The target is a DUF2642 domain-containing protein from Bacillales, or one domain of it: MVSEEQLDQFRVSGVTVRVVRDAMEANDVHGIVVAWDESSVVIRRPSRRVVKLSRIYSYAPASEERATPFEDAT

The starting binder is an antibody Fv: VH: QVQLQESGPGLVKPSQTLSLTCSFSGFSLATPYRTAGWIRQPSGKGLEWLAHIDWDDTTKYNPSLKSRLTISKDTSKNQVSLKITSVTAADTAVYFCARRLPGSWVLSSWGQGTLVTVSS VL: DIQMTQSTSSLSASVGDRVTITCRASQSVDNALNWYQQKPGKAVKLLIYWASILQSGVPSRFSGSGSGTDYTLTISSLQQEDFATYFCQQSKSLPLTFGQGTKLEIK

Predicted starting complex, target first:
């Protein structure tokens, strides 16, 4: 689960994050971090619409390589 | 669940210092990104933001009142306090404490308020 | 300072009505606009934040919309417990500022 320190770094920098929700890249959400609580992160998309997303998803700068859900290591 | 409770003097005479305390439960002021502050409402009037204190002790004040306001916190007691010096009848109001949603100036939880009357 | 105006100070409606409360900012607040419910002697309750996000535990009959300077709070089917005063608040810049409130009276 993404830490509050990391969420605050994203908020202060204004970096566009990629939110990975599952294995389908088409289901990713892009935007900036504008708020959070214990379970959720609020993302403002480029369209200026805001969405509330689960905090258990992967949050990373969109410029970085897409995080993929790992299969159990073999 | 987060609960906030204001405590104040009820009645204060003009020119004195008004002191307020907000006690928190279900929420620790020592936790990073946890903030608290004060809003007031004079009778029949709108809400006025007064001050906020951040987890790192950074303070922010409403510029219109800044010279008279002091906000502080005591993390060991899980309390935030506000002092307003040199009070007048214009400071008669219901005083609320509140916390904001992390990352934003959204006031996510409020206390029930405490009435302070400034009268001779 | 950004001034917030609620043009209607008092509004009467019946249970079941659709109610719309408006809020105007003196300059764009870029969706940093929140709505609160106030009942006498009770803690103020956050309803809507960032113009349109419903706070957890708030009934879905409440919704928010708008952009720029013009924002609305809508109650799709008014309930008896919705008798209260409603405030908008901008969170774009400090100092935080509030509308003067709209008192909703239920017939």
């Amino acid at each position: 689960m993404v830490s509050e320190e990391q969420l605050d770094q994203f908020r202060v920098s204004g970096v566009t994050v990629r939110v990975v929700r599952d294995a389908m890249e088409a289901n990713d959400v892009h935007g900036i971090v504008v708020a959070w609580d214990e379970s959720s992160v609020v993302i403002r998309r480029p369209s200026r619409r805001v969405v509330k997303l689960s905090r258990i998803y992967s949050y990373a700068p969109a410029s970085e390589e897409r995080a993929t859900p790992f299969e159990d290591a073999t | 669940q987060v609960q906030l409770q204001e405590s104040g003097p009820g009645l204060v005479k003009p020119s004195q210092t008004l002191s307020l305390t907000c006690s928190f439960s279900g929420f620790s002021l020592a936790t990073p990104y946890r903030t608290a502050g004060w809003i007031r409402q004079p009778s029949g009037k709108g809400l006025e933001w007064l001050a906020h204190i951040d987890w790192d002790d950074t303070t922010k004040y409403n510029p219109s009142l800044k010279s008279r306001l002091t906000i502080s916190k005591d993390t060991s007691k899980n309390q935030v306090s506000l002092k307003i010096t040199s009070v007048t009848a214009a400071d008669t109001a219901v005083y609320f404490c509140a916390r904001r949603l992390p990352g934003s100036w959204v006031l996510s939880s409020w206390g029930q308020g405490t009435l302070v009357t400034v009268s001779s | 300072d950004i001034q917030m105006t609620q043009s209607t100070s008092s509004l009467s409606a019946s249970v079941g009505d659709r109610v719309t409360i408006t809020c105007r900012a003196s300059q764009s607040v870029d969706n940093a606009l929140n709505w609160y419910q106030q009942k006498p002697g009770k803690a103020v309750k956050l309803l809507i934040y960032w113009a349109s996000i419903l706070q957890s535990g708030v009934p879905s009959r409440f919704s928010g919309s708008g952009s720029g300077t013009d924002y609305t709070l809508t109650i799709s089917s008014l309930q008896q417990e919705d008798f209260a005063t409603y405030f908008c608040q901008q969170s774009k810049s400090l100092p935080l500022t509030f509308g003067q409130g709209t008192k909703l009276e239920i017939k």

The site has a helical side, with acidic E4, E5 and D8 alongside R11. Its strands offer hydrophobic V34, A35, W36, V42, V50 and V51 and basic R44, R48 and K52, while loops add D37 and E38. Binder residues are marked heavy or light and numbered sequentially along each chain. All structures, and all gains or losses in binding, are computed rather than measured.

## Mutant 1: heavy 34 and 101

Heavy R34->N + heavy L101->R replaces a salt bridge to target E4 and a nonpolar contact with target A35. This mutant is predicted to bind far worse than the start, which remains the working design. No reliable pose emerges. Losing the charge pair or putting a charge against alanine could each be responsible.

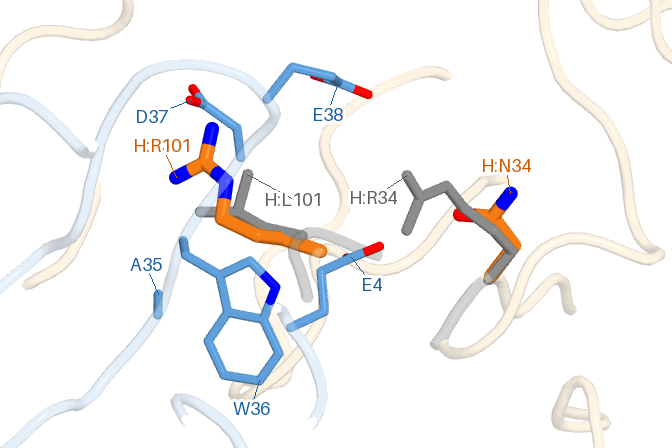
Heavy R34->N + heavy L101->R, overlaid on the earlier pose near target E4, A35, W36, D37 and E38, with old side chains gray, new ones orange and target residues blue. Here and below, any dashes link polar atoms that lie close in one sampled model; a bond that most other predictions lack is treated as absent in the text.

## Mutant 2: light 31

Light N31->G removes a CDR-L1 amide that hydrogen-bonds to the backbone of target R48. Introducing it raises predicted affinity, and the mutant becomes the working design. The glycine only grazes target R44, so contacts do not explain the gain; a more flexible loop may settle better.

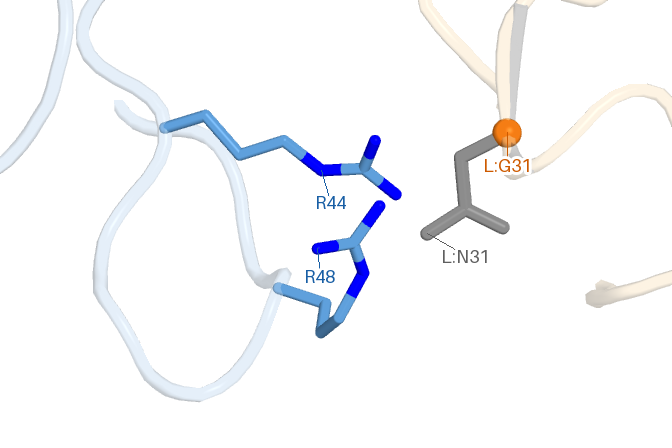
Light N31->G beside target R44 and R48.

## Mutant 3: heavy 103 and light 56

In heavy G103->R + light S56->Y, the original CDR-H3 glycine skims target R11, V34, A35 and W36, and the CDR-L2 serine hydrogen-bonds to target K52. In the model, the pair seems to favor complex formation, and both swaps are kept.

The arginine lies against target D8, R11 and W36, forming a salt bridge with D8 despite the nearby positive charge of R11. The tyrosine hardly reaches target K52. Heavy Y33 gains a hydrogen bond to target D8, while heavy P102 loses its backbone bond to target W36. The arginine's reach and charge offer a plausible explanation, but this mutant cannot separate the swaps.

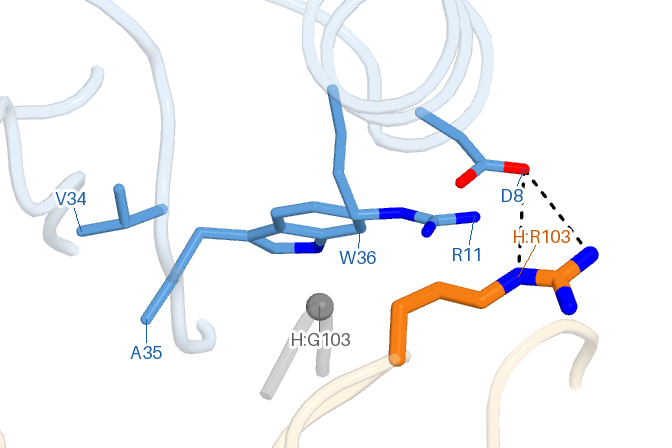
Heavy G103->R among target D8, R11, V34, A35 and W36.

## Mutant 4: heavy 35 and 103

Heavy T35->G + heavy R103->G removes a threonine with no lasting target contact and the arginine paired with target D8. Predicted binding is probably indistinguishable from that of the working design, which stands. The salt bridge goes, as do hydrogen bonds from heavy Y33 to target D8 and light L54 to target K52. Heavy Y33 and P102 regain contacts with target W36, which may compensate.

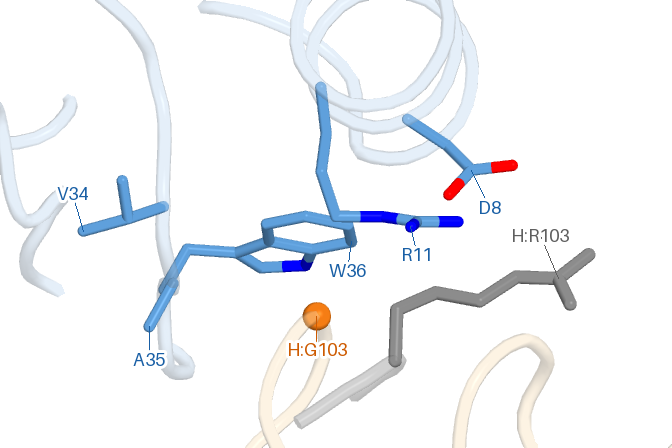
Heavy R103->G with target D8, R11, V34, A35 and W36.

## Mutant 5: heavy 103

Heavy R103->G alone removes the side chain resting on target D8, R11 and W36. The modelled interface binds worse, so the arginine stays. Salt bridges from this position to target D8 and from heavy R99 to target E38 vanish. The contacts with target W36 return here too, evidently without making up the loss. This suggests that the arginine helps, and that heavy T35->G somehow offsets its removal in mutant 4.

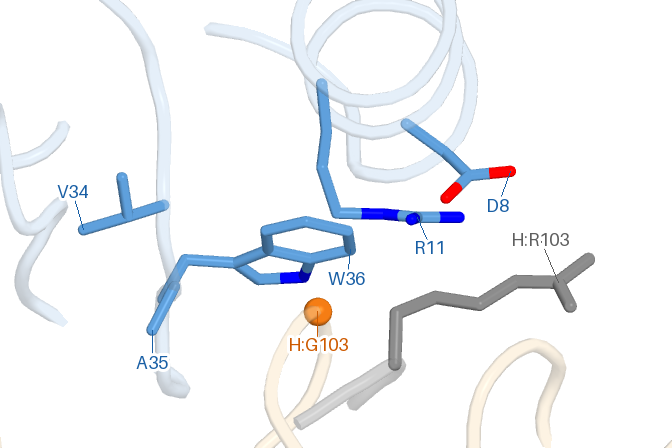
The single swap heavy R103->G near target D8, R11 and W36.

## Mutant 6: light 92

Light K92->Y changes a CDR-L3 lysine that makes no consistent target contact. The swap preserves predicted affinity and is not adopted. Tyrosine finds no partner either, which probably explains the indifference.

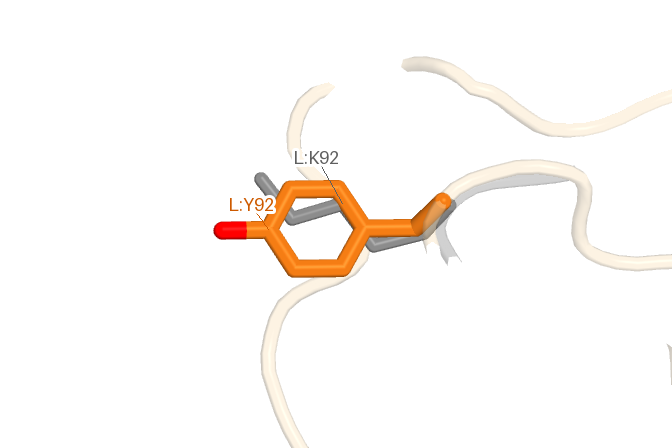
Light K92->Y, with no target residue close enough to draw.

## Mutant 7: light 53

Light I53->F alters a CDR-L2 residue nestled among target V42, V50, V51 and K52. Relative to the working design, it is predicted to strongly disfavor complex formation and is dropped. The model cannot place the binder with confidence. A larger, rigid ring probably fits poorly where branched isoleucine meshes with the valines.

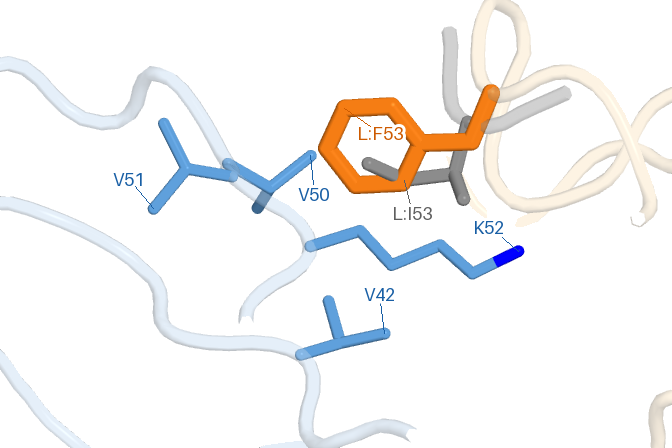
Light I53->F with target V42, V50, V51 and K52.

## Mutant 8: heavy 103 and 105

Heavy R103->G + heavy W105->P replaces the partner of target D8 and a CDR-H3 tryptophan without stable target contacts. The computed complex is probably looser, and neither swap is kept. Proline adds no contact, and the D8 salt bridge again disappears. Arginine loss could account for the result, with no sign of rescue by proline.

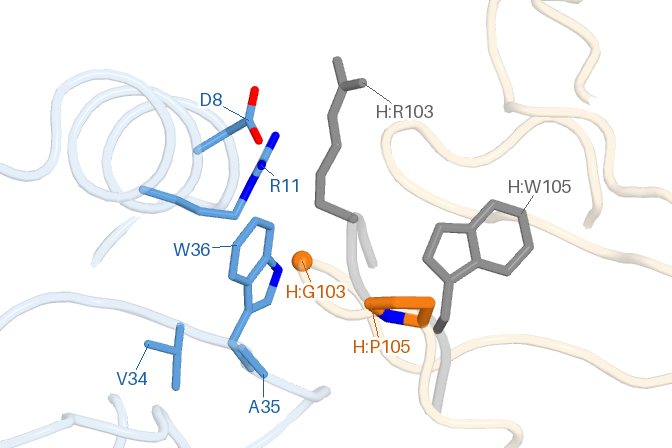
Heavy R103->G + heavy W105->P with target D8, R11, V34, A35 and W36.

## Mutant 9: light 52 and 53

Light S52->M + light I53->F changes a serine that brushes target V50 and the isoleucine on the valine patch. The mutant is expected to bind far worse and is set aside, with no dependable pose. Phenylalanine alone suffices for such a loss, so methionine's effect is unknown.

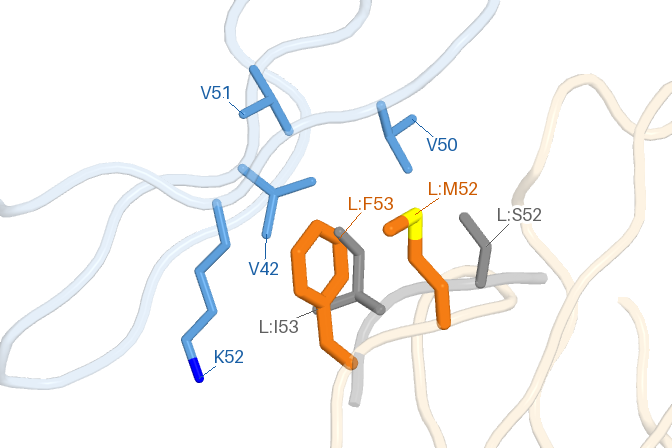
Light S52->M + light I53->F near target V42, V50, V51 and K52.

## Mutant 10: light 49

Light Y49->D replaces a framework tyrosine that leans on target V42. Introducing aspartate sharply lowers predicted affinity, and the tyrosine is retained. No convincing bound arrangement is found. A short, charged side chain presumably cannot cover valine as the ring does.

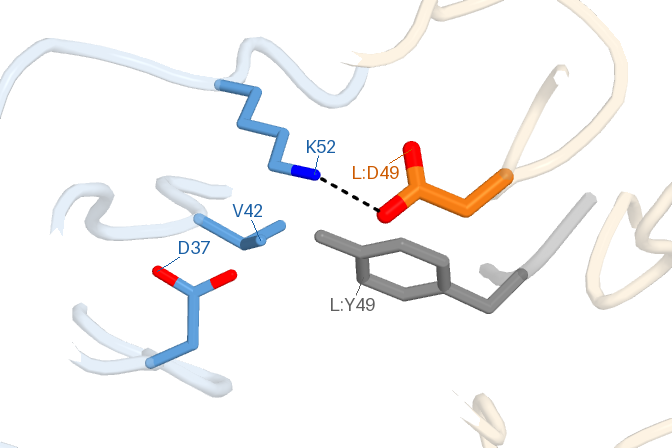
Light Y49->D beside target D37, V42 and K52.

## Mutant 11: light 52

Light S52->V swaps the serine at the edge of target V50. In the model it seems to disfavor complex formation and is not carried forward. Valine makes only the same glancing contact, while light I53 loses touch with target V42. The added branch may nudge this neighbor out of position.

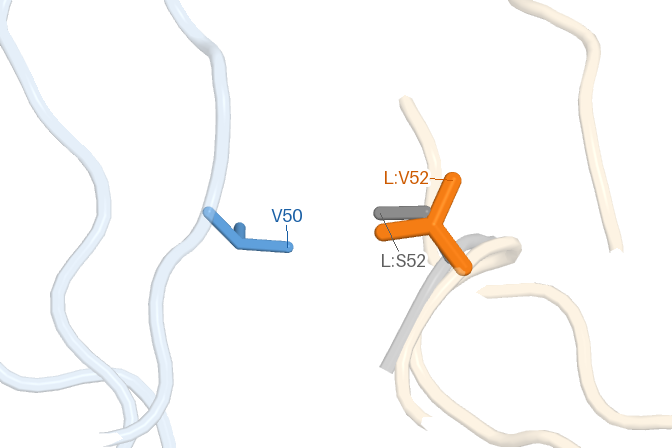
Light S52->V next to target V50.

## Mutant 12: light 49 revisited

Light Y49->R puts a positive charge in place of the ring on target V42. The predicted complex is probably far looser, with no trustworthy pose, and the working design stands. Since both charges fare badly, lost aromatic packing is a likelier cause than the sign of the charge.

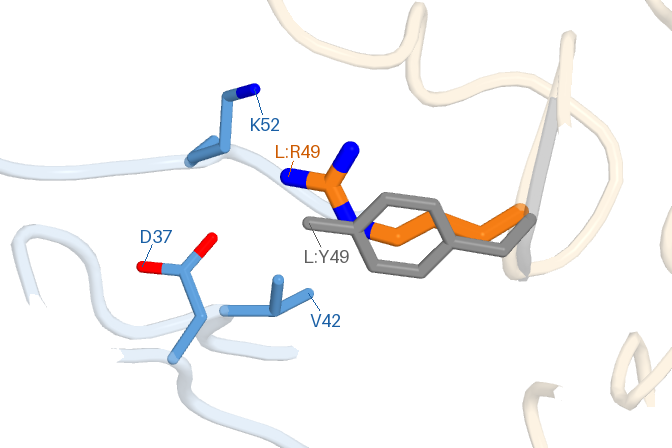
Light Y49->R, overlaid on the earlier pose near target D37, V42 and K52.

## Mutant 13: heavy 33

Heavy Y33->F takes the hydroxyl from a CDR-H1 tyrosine that lies along target E4, E5 and D8 and hydrogen-bonds to D8. The modelled interface binds about equally well, and tyrosine stays. Phenylalanine keeps the packing without the bond. Heavy R103 gains a backbone hydrogen bond with target R11 and contact with target V12, and heavy S104 bonds to the backbone of target V34. The ring appears to matter more than the hydroxyl, though these gains may hide a cost.

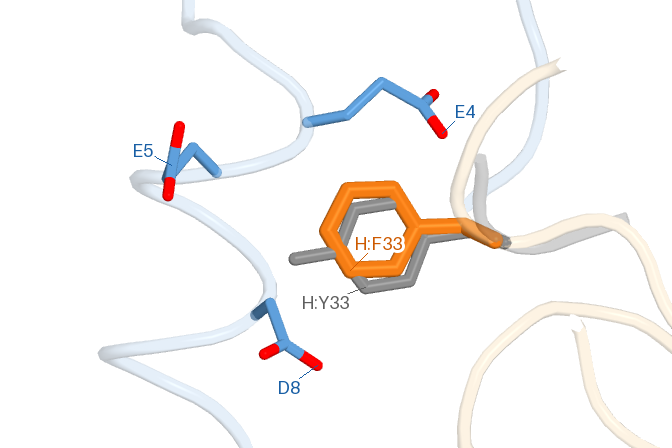
Heavy Y33->F against target E4, E5 and D8.

## Mutant 14: heavy 102

Heavy P102->I replaces the CDR-H3 proline seated on target W36. The swap greatly lowers computed affinity and is discarded. The pose is too uncertain to read, but proline may both shape the loop and fit against tryptophan in a way that hydrophobicity alone cannot reproduce.

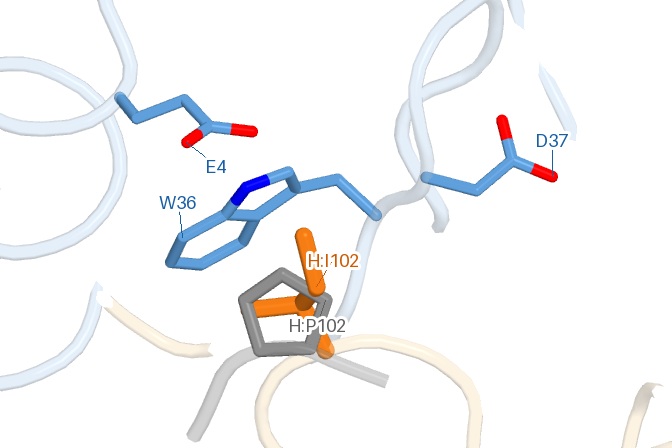
Heavy P102->I with target E4, W36 and D37.

## Mutant 15: heavy 100 and light 92

Heavy R100->G + light K92->Y changes residues in CDR-H3 and CDR-L3, neither in steady contact with the target. The pair is predicted to favor complex formation and joins the working design. Neither new residue engages the target, but heavy R34 gains a salt bridge to target E38, while heavy Y33 loses its bond to target D8.

Because light K92->Y alone is neutral, the gain points to heavy R100->G, possibly in concert with it. Removing a bulky cation may let the neighboring loops adjust.

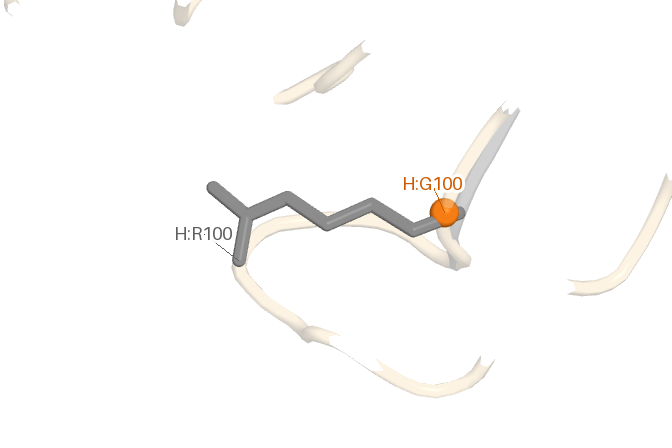
Heavy R100->G, with no target residue near enough to show.

## What the target wants

Mutant 15 is the best design overall, predicted to bind far better than the start. It carries heavy R100->G + heavy G103->R + light N31->G + light S56->Y + light K92->Y.

Its sequence is: VH: QVQLQESGPGLVKPSQTLSLTCSFSGFSLATPYRTAGWIRQPSGKGLEWLAHIDWDDTTKYNPSLKSRLTISKDTSKNQVSLKITSVTAADTAVYFCARGLPRSWVLSSWGQGTLVTVSS VL: DIQMTQSTSSLSASVGDRVTITCRASQSVDGALNWYQQKPGKAVKLLIYWASILQYGVPSRFSGSGSGTDYTLTISSLQQEDFATYFCQQSYSLPLTFGQGTKLEIK

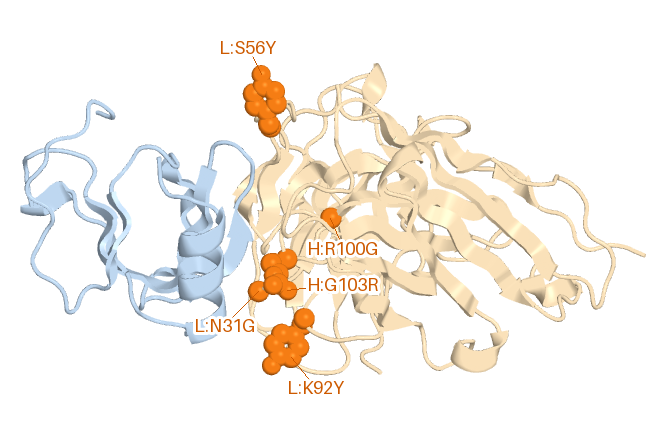
The final complex, with the target pale blue, the binder pale orange and side chains that differ from the start as orange spheres.

The predictions favor closely fitted nonpolar contacts supported by complementary charges. On the acidic side, heavy R103 pairs with target D8, heavy R34 with target E4 and E38, and heavy R99 with target E38. Either tyrosine or phenylalanine serves at heavy 33. On the basic side, light D30 pairs with target R44 and R48. Among these charges, only heavy R103 is tested alone.

The strands favor proline at heavy 102 against target W36, tyrosine at light 49 against target V42, and isoleucine at light 53 on the valine patch, with small serine beside it at light 52. Light W50 and the backbone of light L54 add untested contacts. Glycine is favored at light 31 and probably heavy 100, apparently through indirect effects. The models advise against charge at light 49, phenylalanine at light 53, valine at light 52, isoleucine at heavy 102, and the pair heavy R34->N + heavy L101->R.